# Antibody mutations against a Methanotrichaceae coiled coil domain-containing protein

The target is a coiled coil domain-containing protein from Methanotrichaceae: MKKNEKGQVEKESFIEETKAKMDEWSAELDKLKSKAERAEGDVKYRYKEQIEMLQDKQKIAQETLAELQKVSDESWTDFKEGMHSTLTDIKKAMEDAKSKLK

The starting antibody Fv, with heavy (H:) and light (L:) chains each numbered sequentially, is: VH: QVHLVQSGAEVKKPGASVKVSCKASGYTFTDDFIHWVRQAPGQRLEWMGWIFLKSSNTRYSQKFQDRVTITRDTSASTAYMELSSLRSEDTAVYYCALETFNPSLPGSDIWGQGTMVTVSS VL: DIVMTQSPDSLAVSLGERATINCKSSQNLLHYILKINRLAWYQQKPGQPPKLLFYWASVRASGVPDRFSGSGSGTDFTLTISSLQAEDVAVYYCHQSLDSPETFGGGTKVEIK

Nothing here is measured; every structure and outcome is a prediction.

## Mutant 1. H:tryptophan 50 to glutamine, H:asparagine 57 to aspartate, H:phenylalanine 101 to tyrosine, L:tyrosine 55 to aspartate

With these mutations, predicted association with the target deteriorates. In the starting design, H:Trp50 rests on target Gln55 and Lys59, H:Asn57 hydrogen-bonds to Lys33 and Gln58, H:Phe101 covers Gln62, Glu63 and Ala66, and framework L:Tyr55 grazes Lys70. The mutant has no reliable pose, and no single mutation can be blamed. The start remains the running best.

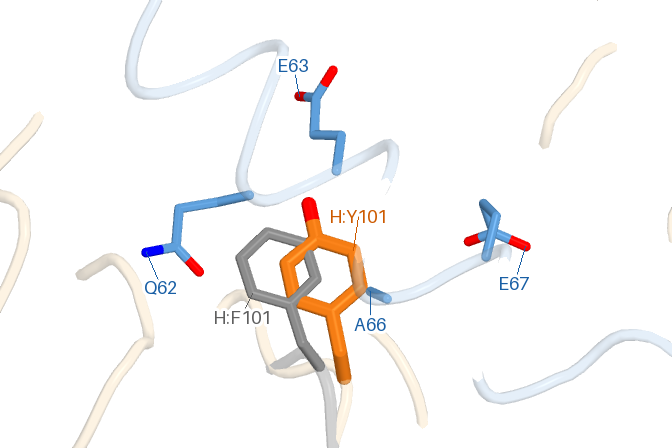
H:phenylalanine 101 to tyrosine, overlaid on the earlier pose near Gln62, Glu63 and Ala66, with the old side chain gray, the new orange and the target blue. Dashes in these pictures mark polar contacts in a single prediction; a bond that most other predictions lack is treated as absent in the text.

## Mutant 2. H:proline 103 to lysine

The modelled interface after this mutation is more stable. In CDR-H3, proline only brushes target Gln69, and lysine finds no lasting partner, so contacts do not explain the gain. H:Lys103 joins the running best.

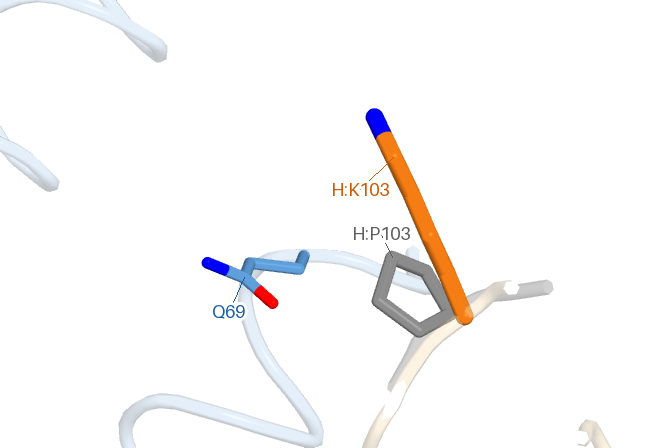
H:proline 103 to lysine, beside target Gln69.

## Mutant 3. H:phenylalanine 52 to tryptophan

With tryptophan here, interaction with the target is expected to be about the same. Both rings lie against target Gln58 and Gln62, so extra bulk in this part of CDR-H2 apparently adds little. Phenylalanine stays.

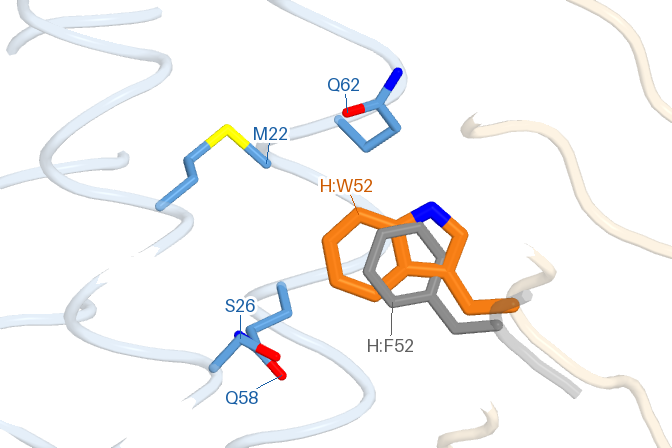
H:phenylalanine 52 to tryptophan, near target Gln58 and Gln62.

## Mutant 4. H:asparagine 57 to threonine, H:threonine 58 to tyrosine

For this binder, the pair greatly hinders predicted binding and is discarded. In CDR-H2, H:Asn57 hydrogen-bonds to target Lys33 and Gln58, and H:Thr58 makes a backbone hydrogen bond with Gln55. The mutant cannot be placed reliably; disturbing this polar network is a possible cause.

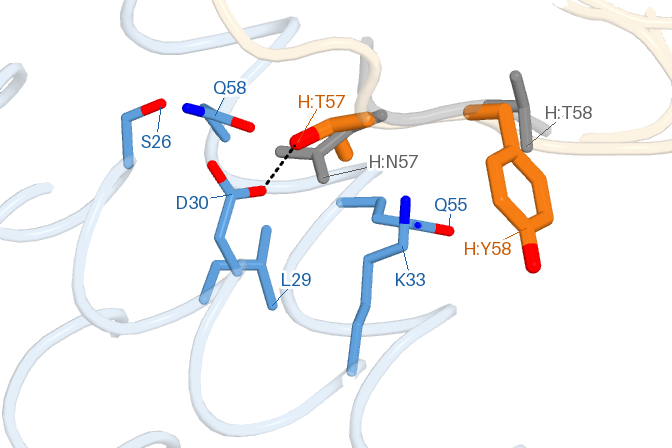
H:asparagine 57 to threonine and H:threonine 58 to tyrosine, near target Lys33, Gln55 and Gln58.

## Mutant 5. H:phenylalanine 101 to methionine

With methionine here, modelled association improves. In the running best, the CDR-H3 ring contacts target Glu63 and Ala66. Methionine also reaches Gln62, and H:Lys103 settles against Lys70. A flexible hydrophobic chain may follow the helix surface better than a rigid ring. The mutation carries forward.

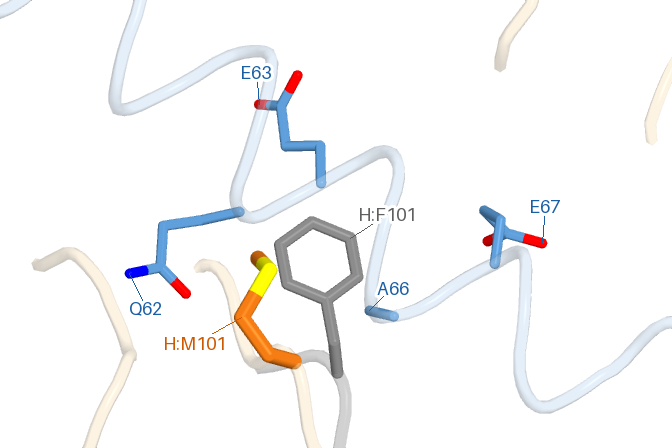
H:phenylalanine 101 to methionine, against target Gln62, Glu63 and Ala66.

## Mutant 6. H:asparagine 57 to glutamate

The predicted interface after this mutation is far less stable. Asparagine hydrogen-bonds to target Lys33, so a salt bridge might seem within reach, but the mutant has no dependable pose to inspect. Glutamate evidently does not suit this version of the binder, and the running best is unchanged.

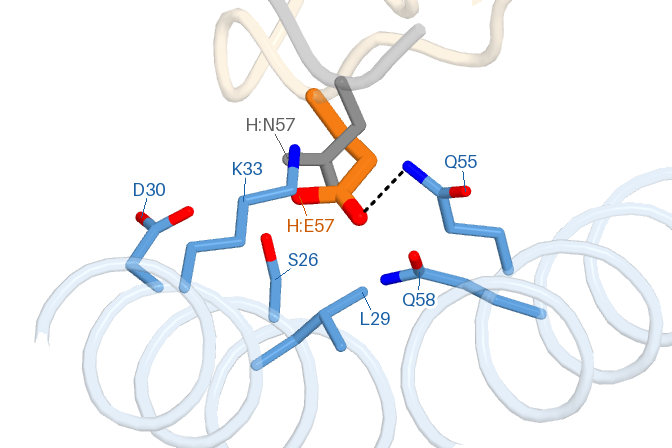
H:asparagine 57 to glutamate, near target Asp30, Lys33 and Gln55.

## Mutant 7. H:phenylalanine 33 to tyrosine, L:tyrosine 32 to serine

Under this pair, interaction is predicted to be favoured. In CDR-H1, H:Tyr33 keeps the ring's packing on target Lys59 and Gln62. In CDR-L1, serine gives up a hydrogen bond to Asp89. Elsewhere, L:Tyr55 gains packing on Glu67 and L:Trp56 on Phe79, while H:Lys103 leaves Lys70. The benefit may therefore be indirect, and neither mutation can claim it alone. Both are kept.

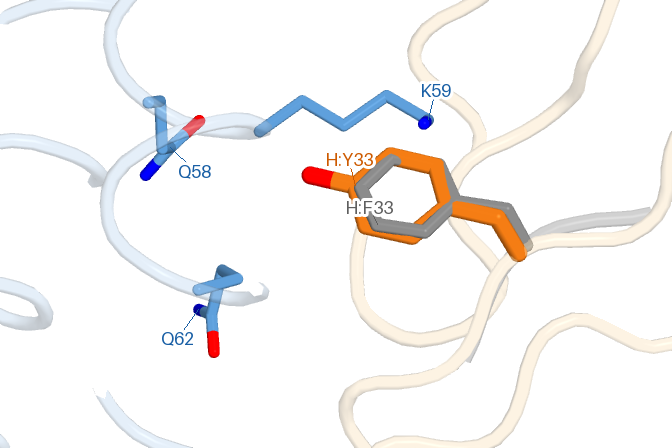
H:phenylalanine 33 to tyrosine, beside target Lys59 and Gln62.

## Mutant 8. H:methionine 101 to glutamate, L:valine 59 to phenylalanine

These mutations severely hinder computed binding. H:Glu101 covers the same patch as methionine but brings negative charge beside target Glu63. In CDR-L2, L:Phe59 loses valine's faint contact with Glu67, and L:Tyr55 lets go of that residue too. Repulsion is a plausible cause, though it is not isolated. Neither mutation is kept.

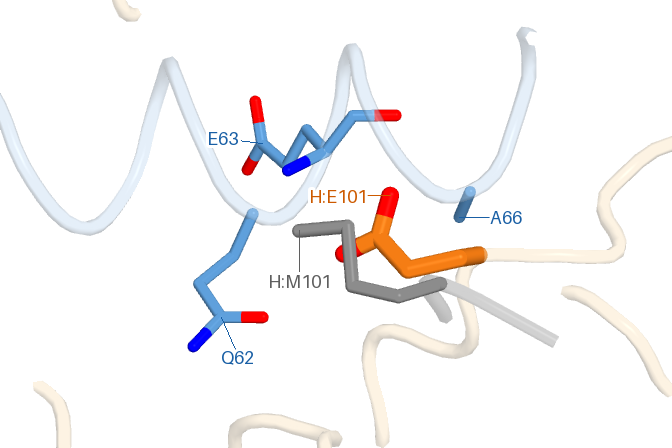
H:methionine 101 to glutamate, against target Gln62, Glu63 and Ala66.

## Mutant 9. H:arginine 59 to glutamate, L:isoleucine 33 to serine

With this pair, predicted association weakens. H:Arg59 in CDR-H2 forms salt bridges with target Glu52 and Asp56; glutamate hydrogen-bonds to Gln55 but faces like charge at Asp56. In CDR-L1, the small serine largely loses isoleucine's packing on Ser85 and Asp89. Either loss could matter, and the running best stands.

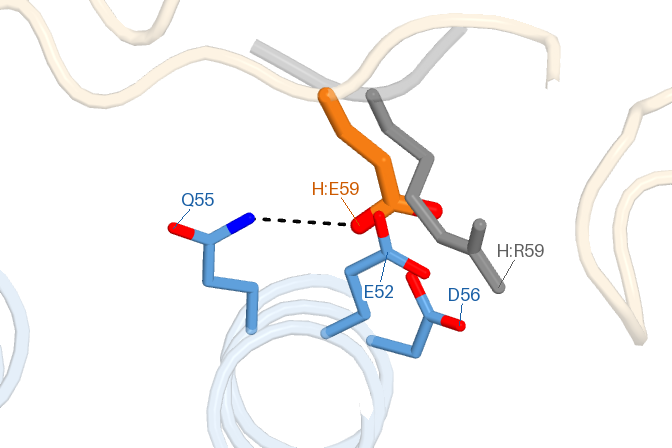
H:arginine 59 to glutamate, near target Glu52, Gln55 and Asp56.

## Mutant 10. H:tyrosine 33 to isoleucine, H:serine 108 to tyrosine, L:isoleucine 33 to leucine, L:arginine 38 to glutamine

The modelled interface after these mutations is much less stable, and all are dropped. They remove the H:Tyr33 ring from target Lys59 and Gln62, and the charge with which L:Arg38 in CDR-L1 pairs with Glu63. L:Ile33 lies on Ser85 and Asp89, while H:Ser108 has no regular partner. No trustworthy pose emerges, so the cause is unresolved.

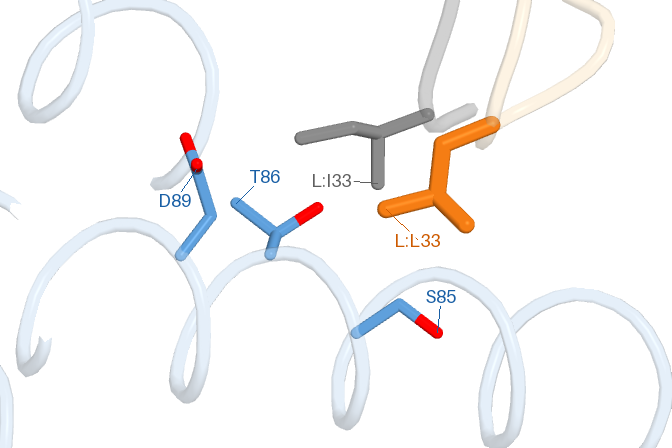
L:isoleucine 33 to leucine, overlaid on the earlier pose near target Ser85, Thr86 and Asp89.

## Mutant 11. H:serine 56 to glycine, L:isoleucine 33 to glutamine

Under this variant, predicted interaction is essentially unaffected. H:56 makes no consistent contact in either form. L:Gln33 adds hydrogen bonds to target Ser85 and Asp89, and H:Asp31 gains a salt bridge with Lys19, but H:Asn57 loses Lys33. Gains and losses may cancel. Neither mutation is adopted here.

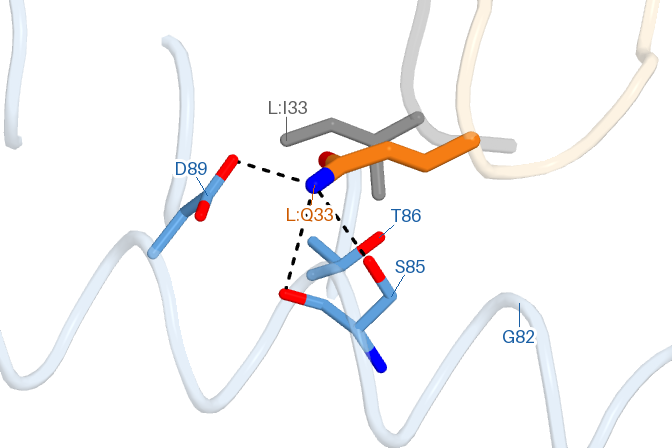
L:isoleucine 33 to glutamine, beside target Ser85, Thr86 and Asp89.

## Mutant 12. H:asparagine 57 to glutamate, H:arginine 59 to lysine, H:methionine 101 to leucine, L:isoleucine 33 to glutamine

Together, these mutations help predicted binding, and all enter the running best. H:Glu57 leaves target Lys33 to hydrogen-bond with Ser26 and Gln55. H:Lys59 keeps the Asp56 salt bridge and hydrogen-bonds to the Glu52 backbone. H:Leu101 retains methionine's packing, and L:Gln33 hydrogen-bonds to Ser85, Thr86 and Asp89.

The same H:Glu57 fares very poorly in mutant 6, so its effect appears to depend on the surrounding sequence. No single mutation earns the credit.

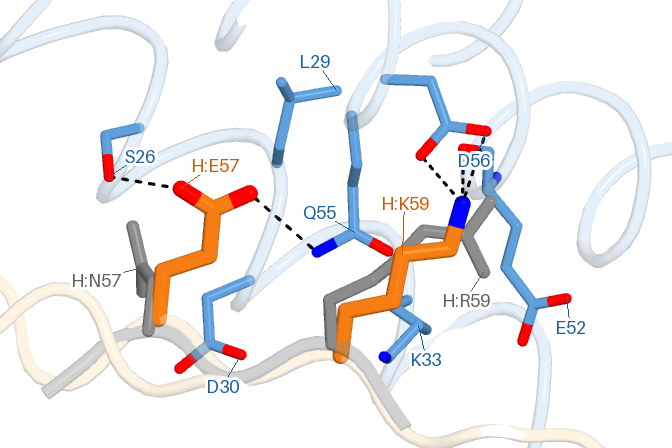
H:asparagine 57 to glutamate and H:arginine 59 to lysine, with the old binder overlaid on the new pose near target Ser26, Glu52, Gln55 and Asp56.

## Mutant 13. H:glutamate 99 to proline

With proline here, computed association declines. H:Glu99 in CDR-H3 forms a salt bridge with target Lys59 while sitting close to the like-charged Glu63. Proline removes both interactions and only skims Glu63, suggesting that the attraction outweighs the repulsion, although proline may also constrain the loop. Glutamate stays.

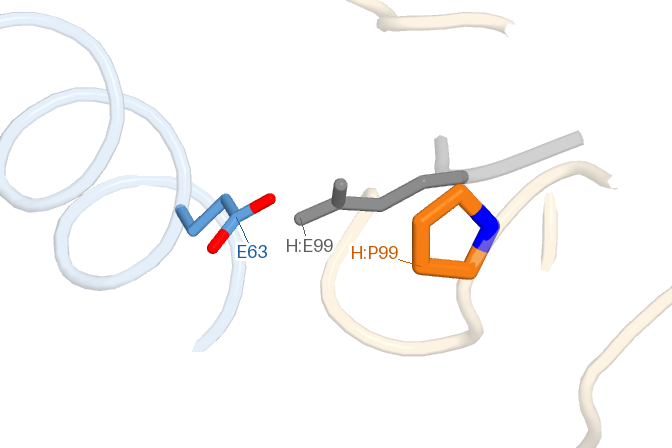
H:glutamate 99 to proline, with the old binder overlaid on the new pose near target Glu63.

## Mutant 14. L:serine 100 to aspartate

The interface after this mutation is predicted to be far less stable. In CDR-L3, serine hydrogen-bonds to target Asp56 through both side chain and backbone. Aspartate loses these bonds and sets one carboxylate against another, which probably explains the drop. Serine is retained.

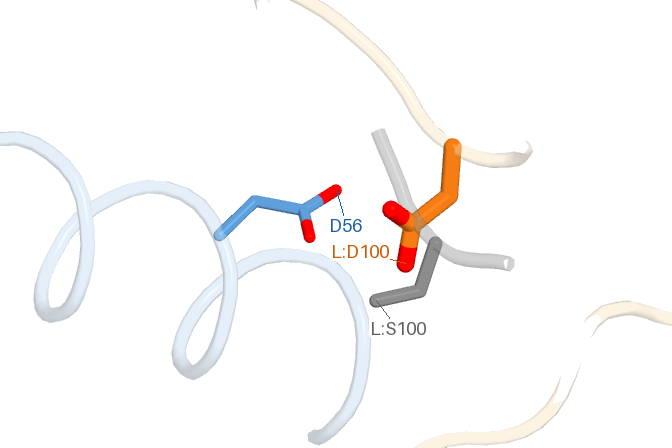
L:serine 100 to aspartate, beside target Asp56.

## Mutant 15. H:threonine 58 to lysine

With lysine here, modelled interaction is about unchanged. Both residues make backbone hydrogen bonds with target Lys33 and Gln55, which probably lets this exchange pass without gain or loss. The running best keeps threonine.

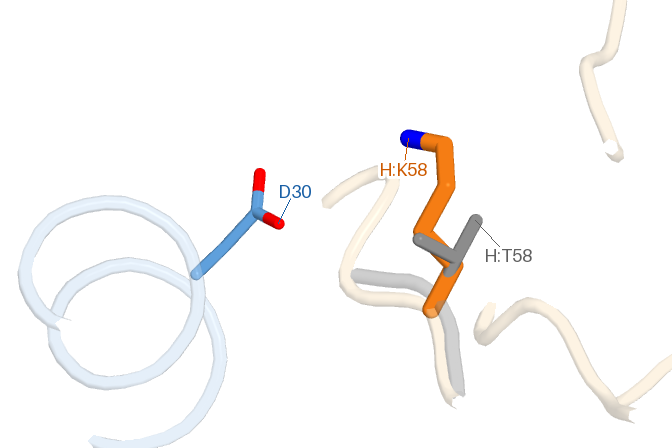
H:threonine 58 to lysine, near target Asp30.

## Mutant 16. H:glutamate 99 to arginine

This charge reversal strongly hinders predicted binding. Arginine still lies against target Glu63 but forms no salt bridge there, and the bridge to Lys59 is gone. As with proline, H:Tyr33 also loses its hydrogen bond to Gln62. Both results suggest that Lys59 needs its acidic partner, so glutamate remains.

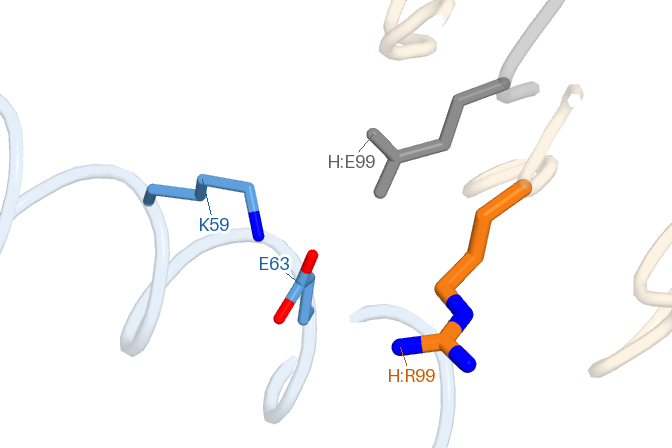
H:glutamate 99 to arginine, near target Lys59 and Glu63.

## Mutant 17. L:leucine 34 to tyrosine

With tyrosine here, predicted association deteriorates. In CDR-L1, leucine nestles against target Thr64, Gly82 and Met83. Tyrosine adds packing on Ile60 and a hydrogen bond to Thr86, but L:Gln33 loses packing on Ser85 and H:Tyr33 its bond to Gln62. The larger ring may displace other contacts. Leucine stays.

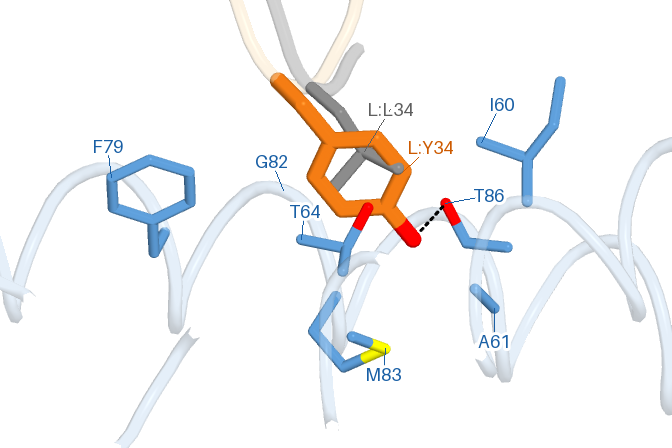
L:leucine 34 to tyrosine, among target Ile60, Thr64, Gly82, Met83 and Thr86.

## The final design

Mutant 12 is the overall best, with a confidently modelled interface and far better predicted binding than the start. It carries H:Tyr33, H:Glu57, H:Lys59, H:Leu101, H:Lys103, L:Ser32 and L:Gln33.

Its sequence is: VH: QVHLVQSGAEVKKPGASVKVSCKASGYTFTDDYIHWVRQAPGQRLEWMGWIFLKSSETKYSQKFQDRVTITRDTSASTAYMELSSLRSEDTAVYYCALETLNKSLPGSDIWGQGTMVTVSS VL: DIVMTQSPDSLAVSLGERATINCKSSQNLLHSQLKINRLAWYQQKPGQPPKLLFYWASVRASGVPDRFSGSGSGTDFTLTISSLQAEDVAVYYCHQSLDSPETFGGGTKVEIK

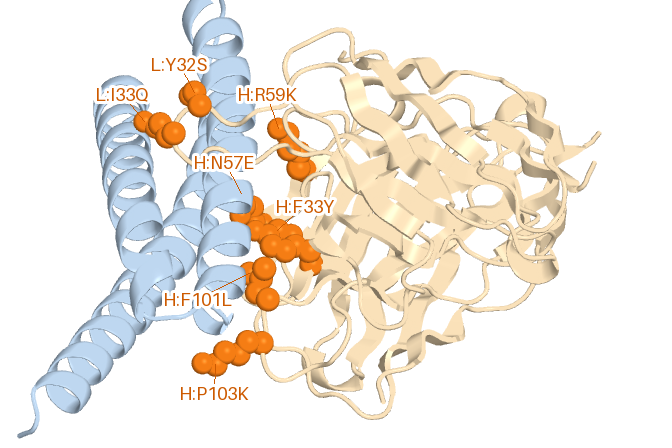
The final complex, with the target pale blue, the binder pale orange and side chains that differ from the start as orange spheres.

## What this target wants from a binder

The predictions favour charges matched to each patch. The clearest cases are an acid at H:99 for target Lys59 and a neutral hydrogen-bond donor at L:100 for Asp56. The best design also keeps positive side chains at H:59 for Asp56, L:38 for Glu63 and H:54 for Asp23, though none is tested alone.

For packing, they favour a flexible hydrophobic chain at H:101 over Gln62, Glu63 and Ala66, and leucine rather than tyrosine at L:34. Aromatic rings at H:33 and H:50 cover Lys59, while L:Tyr55 and L:Trp56 cover Glu67. Glutamine at L:33 fits the polar patch from Ser85 to Asp89, without a demonstrated benefit of its own.

The predictions argue against acids facing Asp56, against removing the partner of Lys59 and, less certainly, against an acid at H:101. H:57 calls for caution, since glutamate there is favoured only alongside other changes.